# Binder design against a BclA C-terminal domain-containing protein

The target is a BclA C-terminal domain-containing protein from Eubacteriales, and the binder is a 74-residue minibinder.

Target sequence: MKMNVYDCRTDDNCQAGCPKTPCCPQPCCTPCCPPICIPCQEYAMFHILDNAAASNTDLTLLPILISSGQVIAPVSGTEISLAQGHIFEISYQVTATGSTAGSFQVEPLINLVPEASHSTTAQLSEAGMSASVSAAFLVSTLTAPGTFSLQYTGPNASSVTGAVVIRELA

Starting binder sequence, the first parent sequence: DRRKRRLIRRYRRLLDFFARSGDPILQNYLSAYQRLIPSLRNARDGDKDEDYATAAEALRLLRRVERRFRRRRR

Co-folded model of the target and the binder:
Amino acid sequence: MKMNVYDCRTDDNCQAGCPKTPCCPQPCCTPCCPPICIPCQEYAMFHILDNAAASNTDLTLLPILISSGQVIAPVSGTEISLAQGHIFEISYQVTATGSTAGSFQVEPLINLVPEASHSTTAQLSEAGMSASVSAAFLVSTLTAPGTFSLQYTGPNASSVTGAVVIRELA
Amino acid sequence: DRRKRRLIRRYRRLLDFFARSGDPILQNYLSAYQRLIPSLRNARDGDKDEDYATAAEALRLLRRVERRFRRRRR
Repeated sequence: MKMNVYDCRTDDNCQAGCPKTPCCPQPCCTPCCPPICIPCQEYAMFHILDNAAASNTDLTLLPILISSGQVIAPVSGTEISLAQGHIFEISYQVTATGSTAGSFQVEPLINLVPEASHSTTAQLSEAGMSASVSAAFLVSTLTAPGTFSLQYTGPNASSVTGAVVIRELA
Repeated sequence: DRRKRRLIRRYRRLLDFFARSGDPILQNYLSAYQRLIPSLRNARDGDKDEDYATAAEALRLLRRVERRFRRRRR
């Protein structure tokens, strides 16, 4: 059991304003929890790097930075697991270059279910054009774990690049 | 070209270790990074410096994951 995961809910002095430096020192209060720590928030960044994508393609999510891997971790080349019991902030930025003109869509999926309210679209007016989309949103796994993936829909793309950042808030 | 071949060789060596481990967590990382090799092969020399920087960062992460796996075995 990690000492910095103890429950400080019963003591206001333990929860707010815990300075990182004095995890161990107690103020002149009675000891409530040793040490006083701010919970470590998990984070991860993934790069999108696809040299070709057809419509309805799950985008490659290449892990670049992962904190512990206990809460946010890859499941496959296109899916990321989100542990139960948390609130996450997810943001993505995607740049696509089309082989032909047309409208493209990037849509996040949670547990393989499209999240249409967080999808984005852009127009490629001619072949060889690039366009970028981005969005940020919250995901709750308080009641069940989740997976995250990102789907491209649109004209054939000769390049899809970008990034996904996932940060645990709670 | 020589930088690309060197990176691909280093990735293959590390991914072979992950594949032979039998560990489900390492298999998840393997799935993600096996897709990087075709991307590096298709990249032109000098025009995809961001792709090589991404690959270098990914290699550092894979080594960190390998070290965590070794510590859990001890």

The structures here are modelled, and every effect on binding is a computed estimate of the interface, not a laboratory measurement.

## Round 1: positions 47 and 51

Problem: Two aspartates sit near the turn into the binder's helix 3, Asp47 in the loop and Asp51 on the helix. Characterise the effect on predicted binding of glutamine in place of Asp47 together with valine in place of Asp51.

Solution: Predicted binding improves by a large margin, and the pair becomes the new parent sequence. The start has no confidently modelled pose, so there are no old contacts to compare. In the new model, Val51 rests against target Leu49, while Gln47 only grazes target Ser159. A likely reason is that valine, uncharged and nonpolar, suits a leucine better than aspartate does. The two substitutions are not separated.

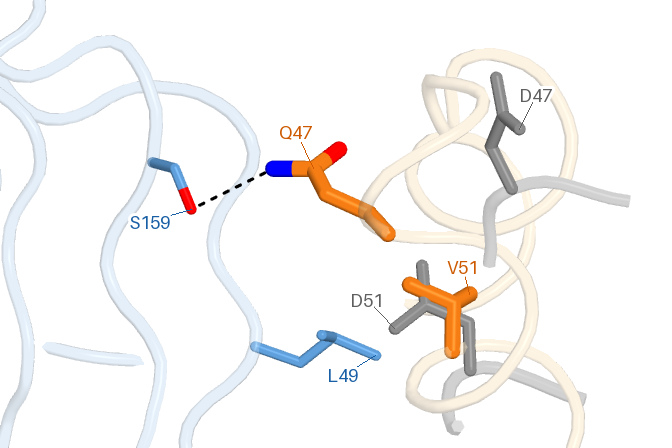
Glutamine in place of Asp47 and valine in place of Asp51, with target Leu49 and Ser159; old side chains are gray, new ones orange and the target's residues blue. In every panel, a dashed line is a polar contact in that particular model; the text counts only contacts that most of the models share.

## Round 2: positions 44 and 47

Problem: Both positions lie in the loop before helix 3. Is serine in place of Arg44, with lysine in place of Gln47, an upgrade over the parent sequence for predicted binding?

Solution: No, it is a sideways move in the prediction, and the parent sequence stays. Arg44 makes only a glancing contact with target Ser158, and Ser44 makes no lasting one. Lys47 lightly touches target Ser159, as Gln47 does, and adds a light touch on Thr161. Contacts this slight probably carry little of the predicted binding, so exchanging them changes little.

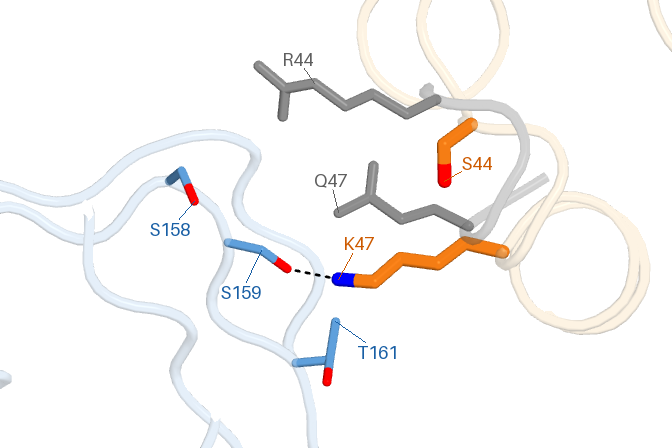
Serine in place of Arg44 and lysine in place of Gln47, with target Ser158, Ser159 and Thr161.

## Round 3: positions 36 and 54

Problem: Leu36 sits on helix 2 and Thr54 on helix 3. Would alanine in place of Leu36, with valine in place of Thr54, be a step backward for this binder's predicted binding?

Solution: No, it is predicted to be a step forward, and both substitutions are carried into the parent sequence. Ala36 still packs against target Leu62, as the larger leucine does. Val54 gives up a hydrogen bond to target His47 and the contact with Leu49, but keeps its packing on His47. Elsewhere, binder Leu61 now reaches target Leu65. That extra nonpolar contact may help, though the contacts do not fully explain the gain or divide it between the two.

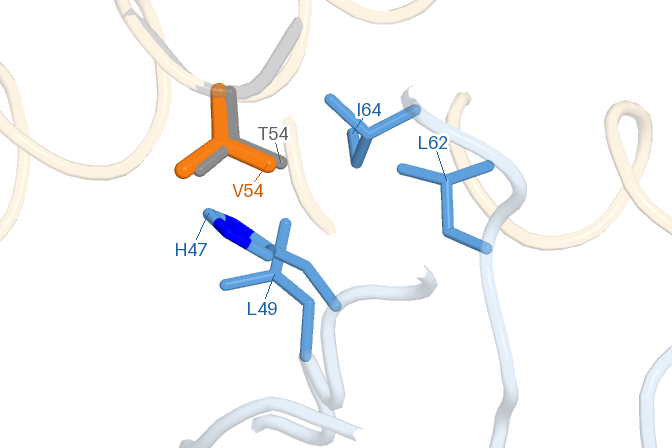
Valine in place of Thr54, with target His47, Leu49, Leu62 and Ile64.

## Round 4: positions 28 and 61

Problem: Asn28 is on helix 2 and Leu61 on helix 3. Does the variant with aspartate in place of Asn28 and valine in place of Leu61 still hold onto the target as well as before, by prediction?

Solution: No, it is predicted to hold on far less well, and the parent sequence stays. In the parent, Asn28 packs on target Pro74 and Val75, while binder Leu61 covers Pro63, Ile64, Leu65 and Ile66. The variant's pose is too uncertain to read any contacts from. Valine is smaller than leucine and may cover that nonpolar patch less fully, but the new charge at position 28 could equally be involved.

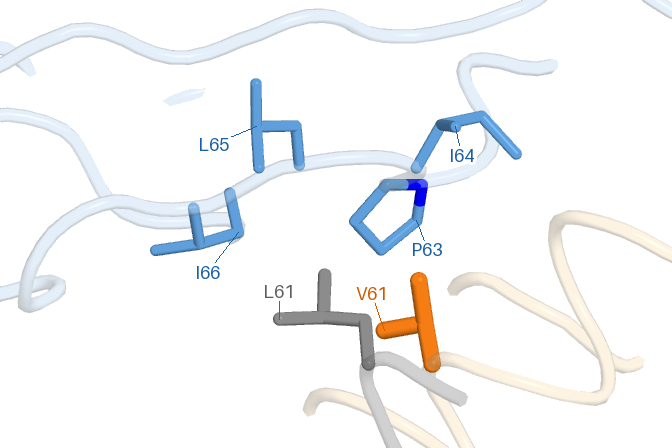
Valine in place of Leu61, with target Pro63, Ile64, Leu65 and Ile66.

## Round 5: positions 35 and 58

Problem: Arg35 is on helix 2 and Ala58 on helix 3. Please excuse the basic question, but what do lysine in place of Arg35 and serine in place of Ala58 do to predicted affinity for the target?

Solution: They reduce it, and the parent sequence stays. Arg35 forms a salt bridge with target Asp50, a hydrogen bond to Thr60 and packing on Thr60 and Gly77. Lys35 keeps only the Thr60 contacts. Ser58 packs on target Leu62 just as Ala58 does. The contacts lost at position 35 are the likelier cause, since lysine has the same charge but a different shape, though the pair is tested only together.

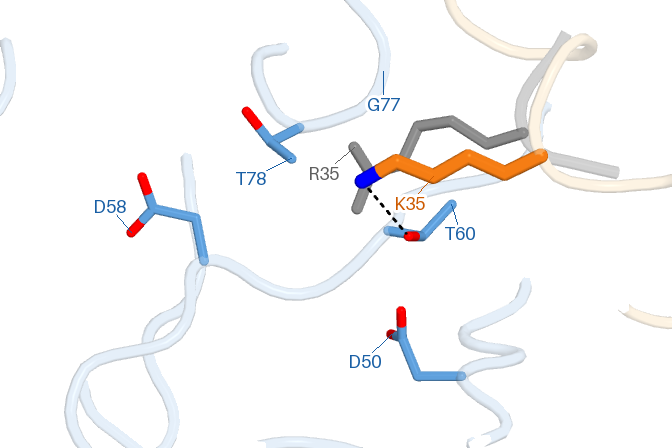
Lysine in place of Arg35, with target Asp50, Asp58, Thr60, Gly77 and Thr78.

## Round 6: positions 39 and 57

Problem: Ser39 lies on helix 2 and Glu57 on helix 3. Characterise the effect on predicted binding of valine in place of Ser39 together with isoleucine in place of Glu57.

Solution: Predicted binding is essentially unaltered, and the parent sequence stays. Ser39 packs on target Leu49 and hydrogen-bonds to its backbone; Val39 keeps the packing and loses the hydrogen bond. Glu57 and Ile57 both pack on target Ile64. Added nonpolar surface may offset the lost hydrogen bond, but the pair cannot show which change contributes what.

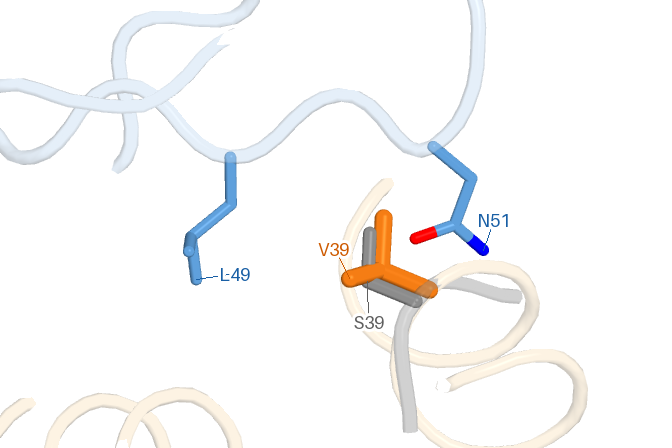
Valine in place of Ser39, with target Leu49 and Asn51.

## Round 7: positions 44 and 54

Problem: The loop residue Arg44 and the helix 3 residue Val54 both change. Is glycine in place of Arg44, with aspartate in place of Val54, an upgrade over the parent sequence for predicted binding?

Solution: No, it is a large predicted downgrade, and the parent sequence stays. Gly44 loses only a glancing touch on target Ser158. Asp54 still packs on target His47 and even gains a hydrogen bond to it. Meanwhile, Arg35 drops its salt bridge with target Asp50 and packs on Thr78. A charged side chain may fit position 54 less well than a nonpolar one, but these contacts do not account for so large a loss.

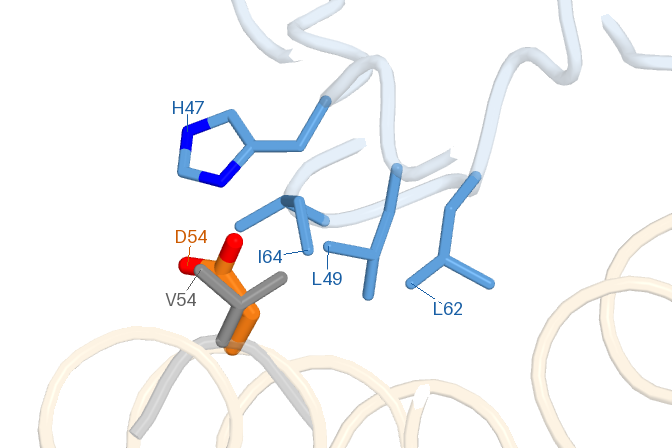
Aspartate in place of Val54, with target His47, Leu49, Leu62 and Ile64.

## Round 8: positions 35 and 54

Problem: Arg35 faces the target from helix 2 and Val54 from helix 3. Would glutamine in place of Arg35, with tyrosine in place of Val54, be a step backward for this binder's predicted binding?

Solution: Yes, predicted binding worsens greatly, and the parent sequence stays. No trustworthy pose remains, so the new contacts are unknown. What is at stake is Arg35's salt bridge with target Asp50 and its contacts with Thr60 and Gly77, along with Val54's packing on His47. Glutamine has no charge with which to form a salt bridge, and tyrosine is much bulkier than valine. Either could matter.

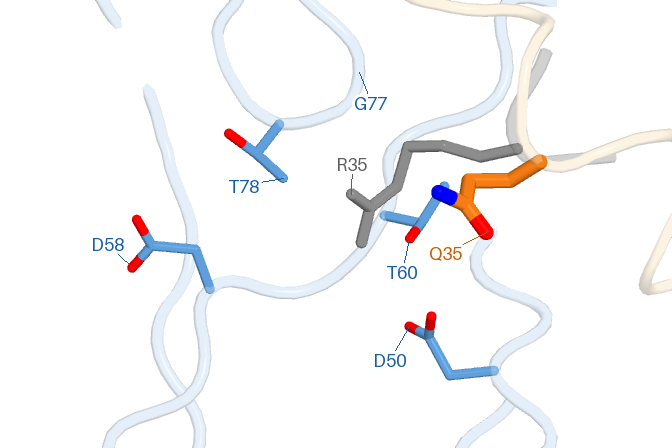
Glutamine in place of Arg35, with target Asp50, Asp58, Thr60, Gly77 and Thr78.

## Round 9: positions 58 and 61

Problem: These neighbours lie on helix 3. Does the variant with serine in place of Ala58 and histidine in place of Leu61 still hold onto the target as well as before, by prediction?

Solution: No, it is predicted to hold on far less well, and the parent sequence stays. Yet the listed contacts survive: Ser58 packs on target Leu62, and His61 packs on Pro63, Ile64, Leu65 and Ile66, as binder Leu61 does. Val54 even gains contact with Leu49. Histidine is more polar than leucine, which may make it a poorer partner for this nonpolar patch, but the pairing leaves that open.

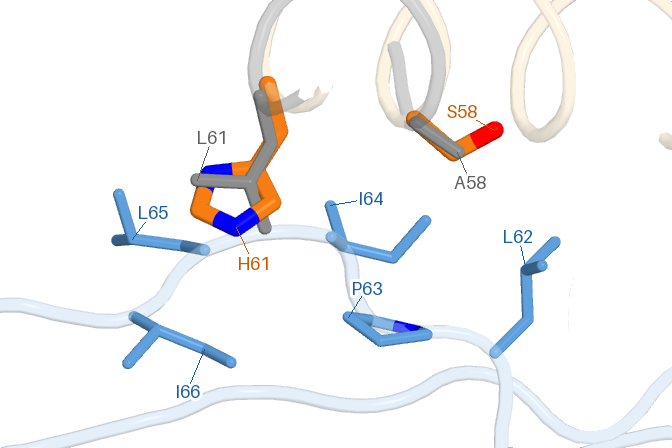
Serine in place of Ala58 and histidine in place of Leu61, with target Leu62, Pro63, Ile64, Leu65 and Ile66.

## Round 10: positions 47 and 61

Problem: Gln47 is in the loop and Leu61 on helix 3. Please excuse the basic question, but what do phenylalanine in place of Gln47 and aspartate in place of Leu61 do to predicted affinity for the target?

Solution: They reduce it greatly, and the parent sequence stays. The parent has a hydrogen bond from Gln47 to target Ser159 and broad packing by binder Leu61 on Pro63, Ile64, Leu65 and Ile66. The variant has no dependable pose. Phenylalanine cannot replace the side-chain hydrogen bond, and aspartate would bring a charge to a nonpolar patch; the round does not say which weighs more.

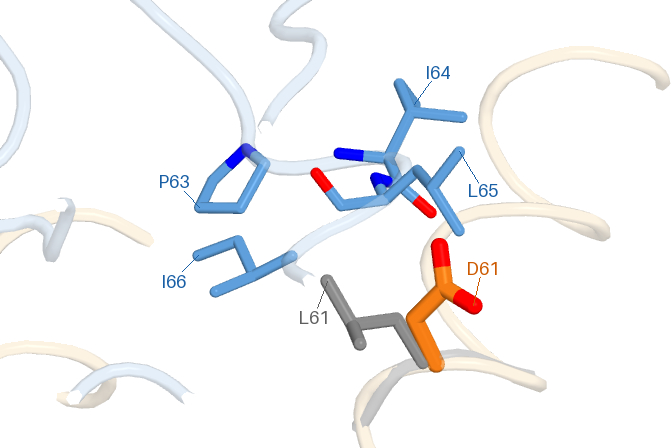
Aspartate in place of Leu61, laid onto the earlier design's pose, with target Pro63, Ile64, Leu65 and Ile66.

## Round 11: positions 31 and 61

Problem: Ser31 is on helix 2 and Leu61 on helix 3. Characterise the effect on predicted binding of aspartate in place of Ser31 together with phenylalanine in place of Leu61.

Solution: Predicted binding improves, and the pair joins the parent sequence. Ser31 packs on target Ser76; Asp31 instead packs on Gly77 and hydrogen-bonds to its backbone. Phe61 touches the same four residues as leucine, Pro63 through Ile66, and its larger aromatic ring may cover them better. Ala32 also gains packing on target Leu62. Arg35 loses its salt bridge with Asp50, so that bond is not indispensable. Credit stays shared.

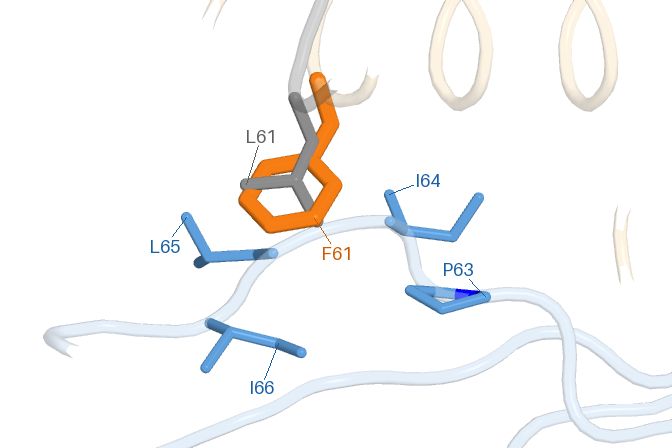
Phenylalanine in place of Leu61, with target Pro63, Ile64, Leu65 and Ile66.

## Round 12: positions 15 and 58

Problem: Leu15 is on helix 1 and Ala58 on helix 3. Is isoleucine in place of Leu15, with serine in place of Ala58, an upgrade over the parent sequence for predicted binding?

Solution: Yes, it is a predicted upgrade, and both substitutions are carried forward. Position 15 makes no steady target contact before or after. Ser58 keeps its packing on target Leu62 and adds a hydrogen bond to the backbone of Pro63, which may help. Arg35 now packs on Gly77 and Thr78, while Ala32 leaves Gly77. Any effect of Ile15 would have to be indirect, and it is not tested alone.

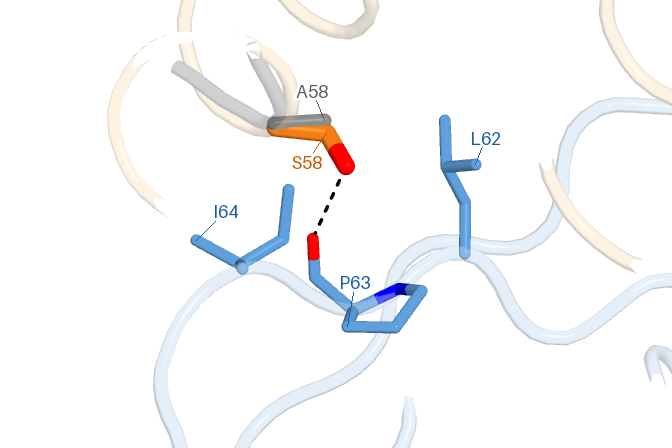
Serine in place of Ala58, with target Leu62, Pro63 and Ile64.

## Round 13: positions 31 and 36

Problem: Both residues are on helix 2. Would tyrosine in place of Asp31, with methionine in place of Ala36, be a step backward for this binder's predicted binding?

Solution: Yes, predicted binding worsens greatly, and the parent sequence stays. Asp31 packs on target Ser76 and Gly77 and hydrogen-bonds to the Gly77 backbone; Tyr31 only brushes Val75, Ser76 and Gly77. Met36 adds Leu49 to the existing contact with Leu62. Nearby, Ala32 loses Leu62, and Ser39 loses its side-chain hydrogen bond to the Leu49 backbone. The bulk of both new side chains may disturb the helix's fit.

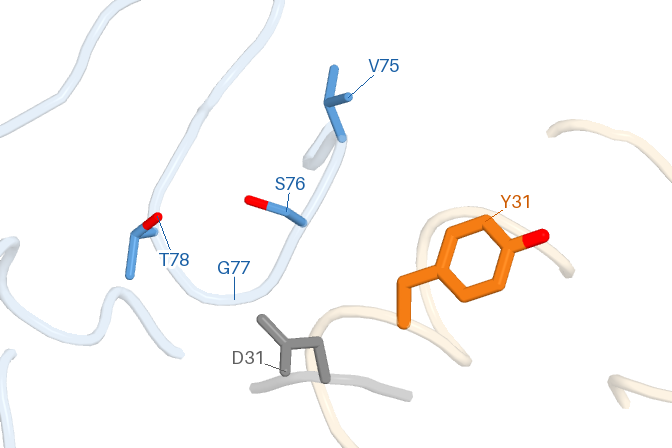
Tyrosine in place of Asp31, with target Val75, Ser76, Gly77 and Thr78.

## Round 14: positions 42 and 55

Problem: Asn42 is on helix 2 and Ala55 on helix 3. Does the variant with threonine in place of Asn42 and valine in place of Ala55 still hold onto the target as well as before, by prediction?

Solution: No, it is predicted to hold on far less well, and the parent sequence stays. Thr42 turns a light touch on target Asn51 into a hydrogen bond, and Val55 gains a faint contact with Leu49. Asn28, Ala32 and Arg35 pick up contacts too, while Ser39 loses its hydrogen bond to the Leu49 backbone. On balance, the contacts do not explain the large drop.

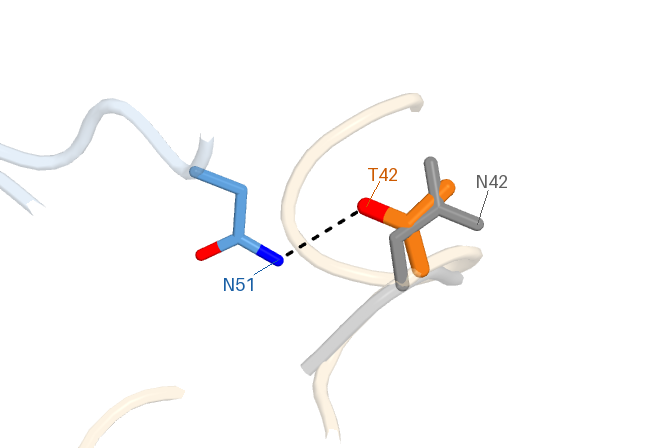
Threonine in place of Asn42, with target Asn51.

## Round 15: positions 28 and 39

Problem: Both residues lie on helix 2. Please excuse the basic question, but what do glycine in place of Asn28 and alanine in place of Ser39 do to predicted affinity for the target?

Solution: They reduce it, and the parent sequence stays. Asn28 packs on target Val75, whereas Gly28 makes only faint contacts from Pro74 to Gly77. Ser39 hydrogen-bonds to the backbones of Leu49 and Asn51; Ala39 keeps just the packing on Leu49. Hydrogen bonds from Arg44 to Ser158 and Gln47 to Ser159 also vanish, despite a few gains elsewhere. Both new residues lack polar side chains, which probably contributes.

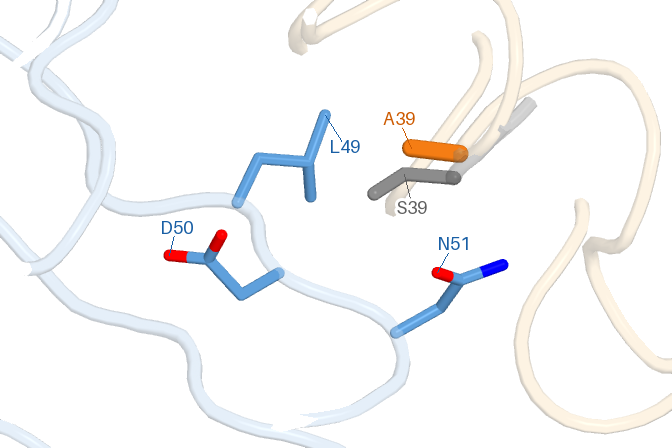
Alanine in place of Ser39, with target Leu49, Asp50 and Asn51.

## Round 16: positions 33 and 50

Problem: Tyr33 is on helix 2 and Glu50 on helix 3. Characterise the effect on predicted binding of tryptophan in place of Tyr33 together with threonine in place of Glu50.

Solution: Predicted binding suffers, and the parent sequence stays. Trp33 packs on target Leu62 and Pro63 just as Tyr33 does. Thr50 loses a faint touch on Thr161. Arg35 trades its packing on Thr78 for a hydrogen bond to Thr60, and Ala32 regains Gly77. Tryptophan's extra size may fit less well, but the contacts give no clear reason.

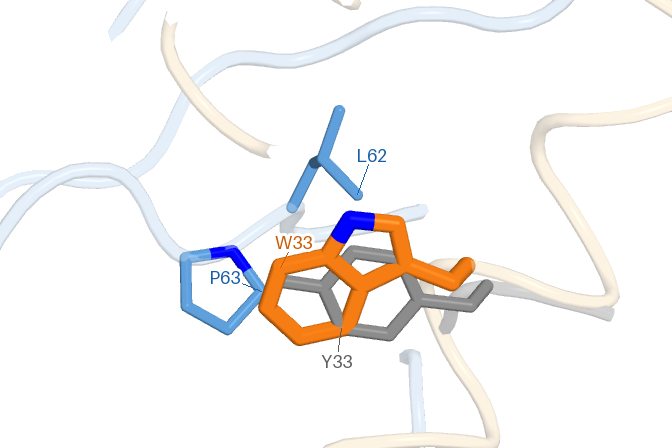
Tryptophan in place of Tyr33, with target Leu62 and Pro63.

## Round 17: positions 42 and 61

Problem: Asn42 is on helix 2 and Phe61 on helix 3. Is methionine in place of Asn42, with glutamate in place of Phe61, an upgrade over the parent sequence for predicted binding?

Solution: No, it is a predicted downgrade, and the parent sequence stays. Met42 packs more firmly on target Asn51. Glu61 holds onto Pro63, Ile64 and Leu65 and gains a hydrogen bond to the Ile66 backbone, but loses its packing on Ile66. A charged side chain probably suits this nonpolar patch less well than an aromatic ring, although the pair is not separated.

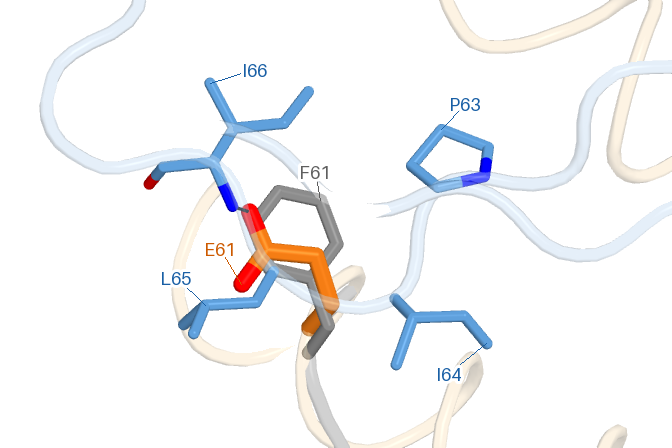
Glutamate in place of Phe61, with target Pro63, Ile64, Leu65 and Ile66.

## The best design

The best predicted design is the parent sequence set in Round 12, with a large predicted gain over the start.

Final binder sequence: DRRKRRLIRRYRRLIDFFARSGDPILQNYLDAYQRAIPSLRNARDGQKDEVYAVAAESLRFLRRVERRFRRRRR

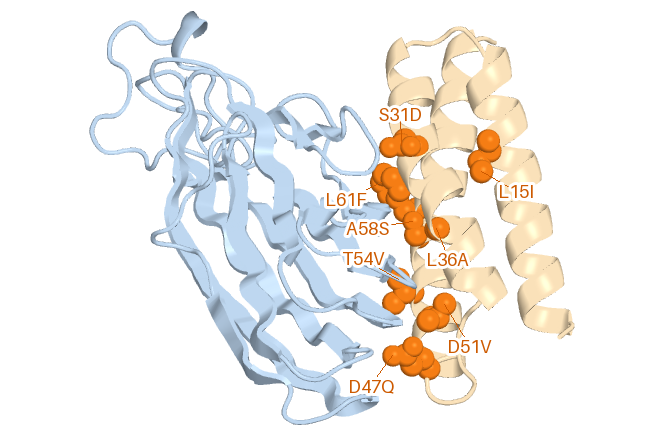
The whole final complex, target pale blue and binder pale orange, with the side chains that differ from the start as orange spheres.

## What this target wants from a binder

The predictions favor two binder helices laid across a largely nonpolar surface, with polar contacts around it. Position 61 calls for a large nonpolar side chain: phenylalanine arrives with a gain, while valine, histidine, aspartate and glutamate all appear in losing pairs. Tyr33 and Ala36 add packing on target Leu62, and bulkier replacements at either come with losses. Val51 and Val54 serve target Leu49 and His47; at position 54, avoid aspartate and tyrosine.

Around target Gly77, Asp31 offers a hydrogen bond that tyrosine does not keep. Arg35 is worth retaining, since lysine and glutamine both accompany losses, even though its salt bridge is expendable. Ser39 reaches the target's backbone; valine is tolerated there in one pair, while alanine appears in a losing one. Ser58 has a mixed record, gaining only alongside Ile15. At the loop, polar Gln47 and Arg44 add modest contacts and tolerate some change.

Every round changes two residues, so these lessons remain leanings. The safest reading is to keep position 61 large and nonpolar, keep charge out of its patch, and test single substitutions before trusting any one of them.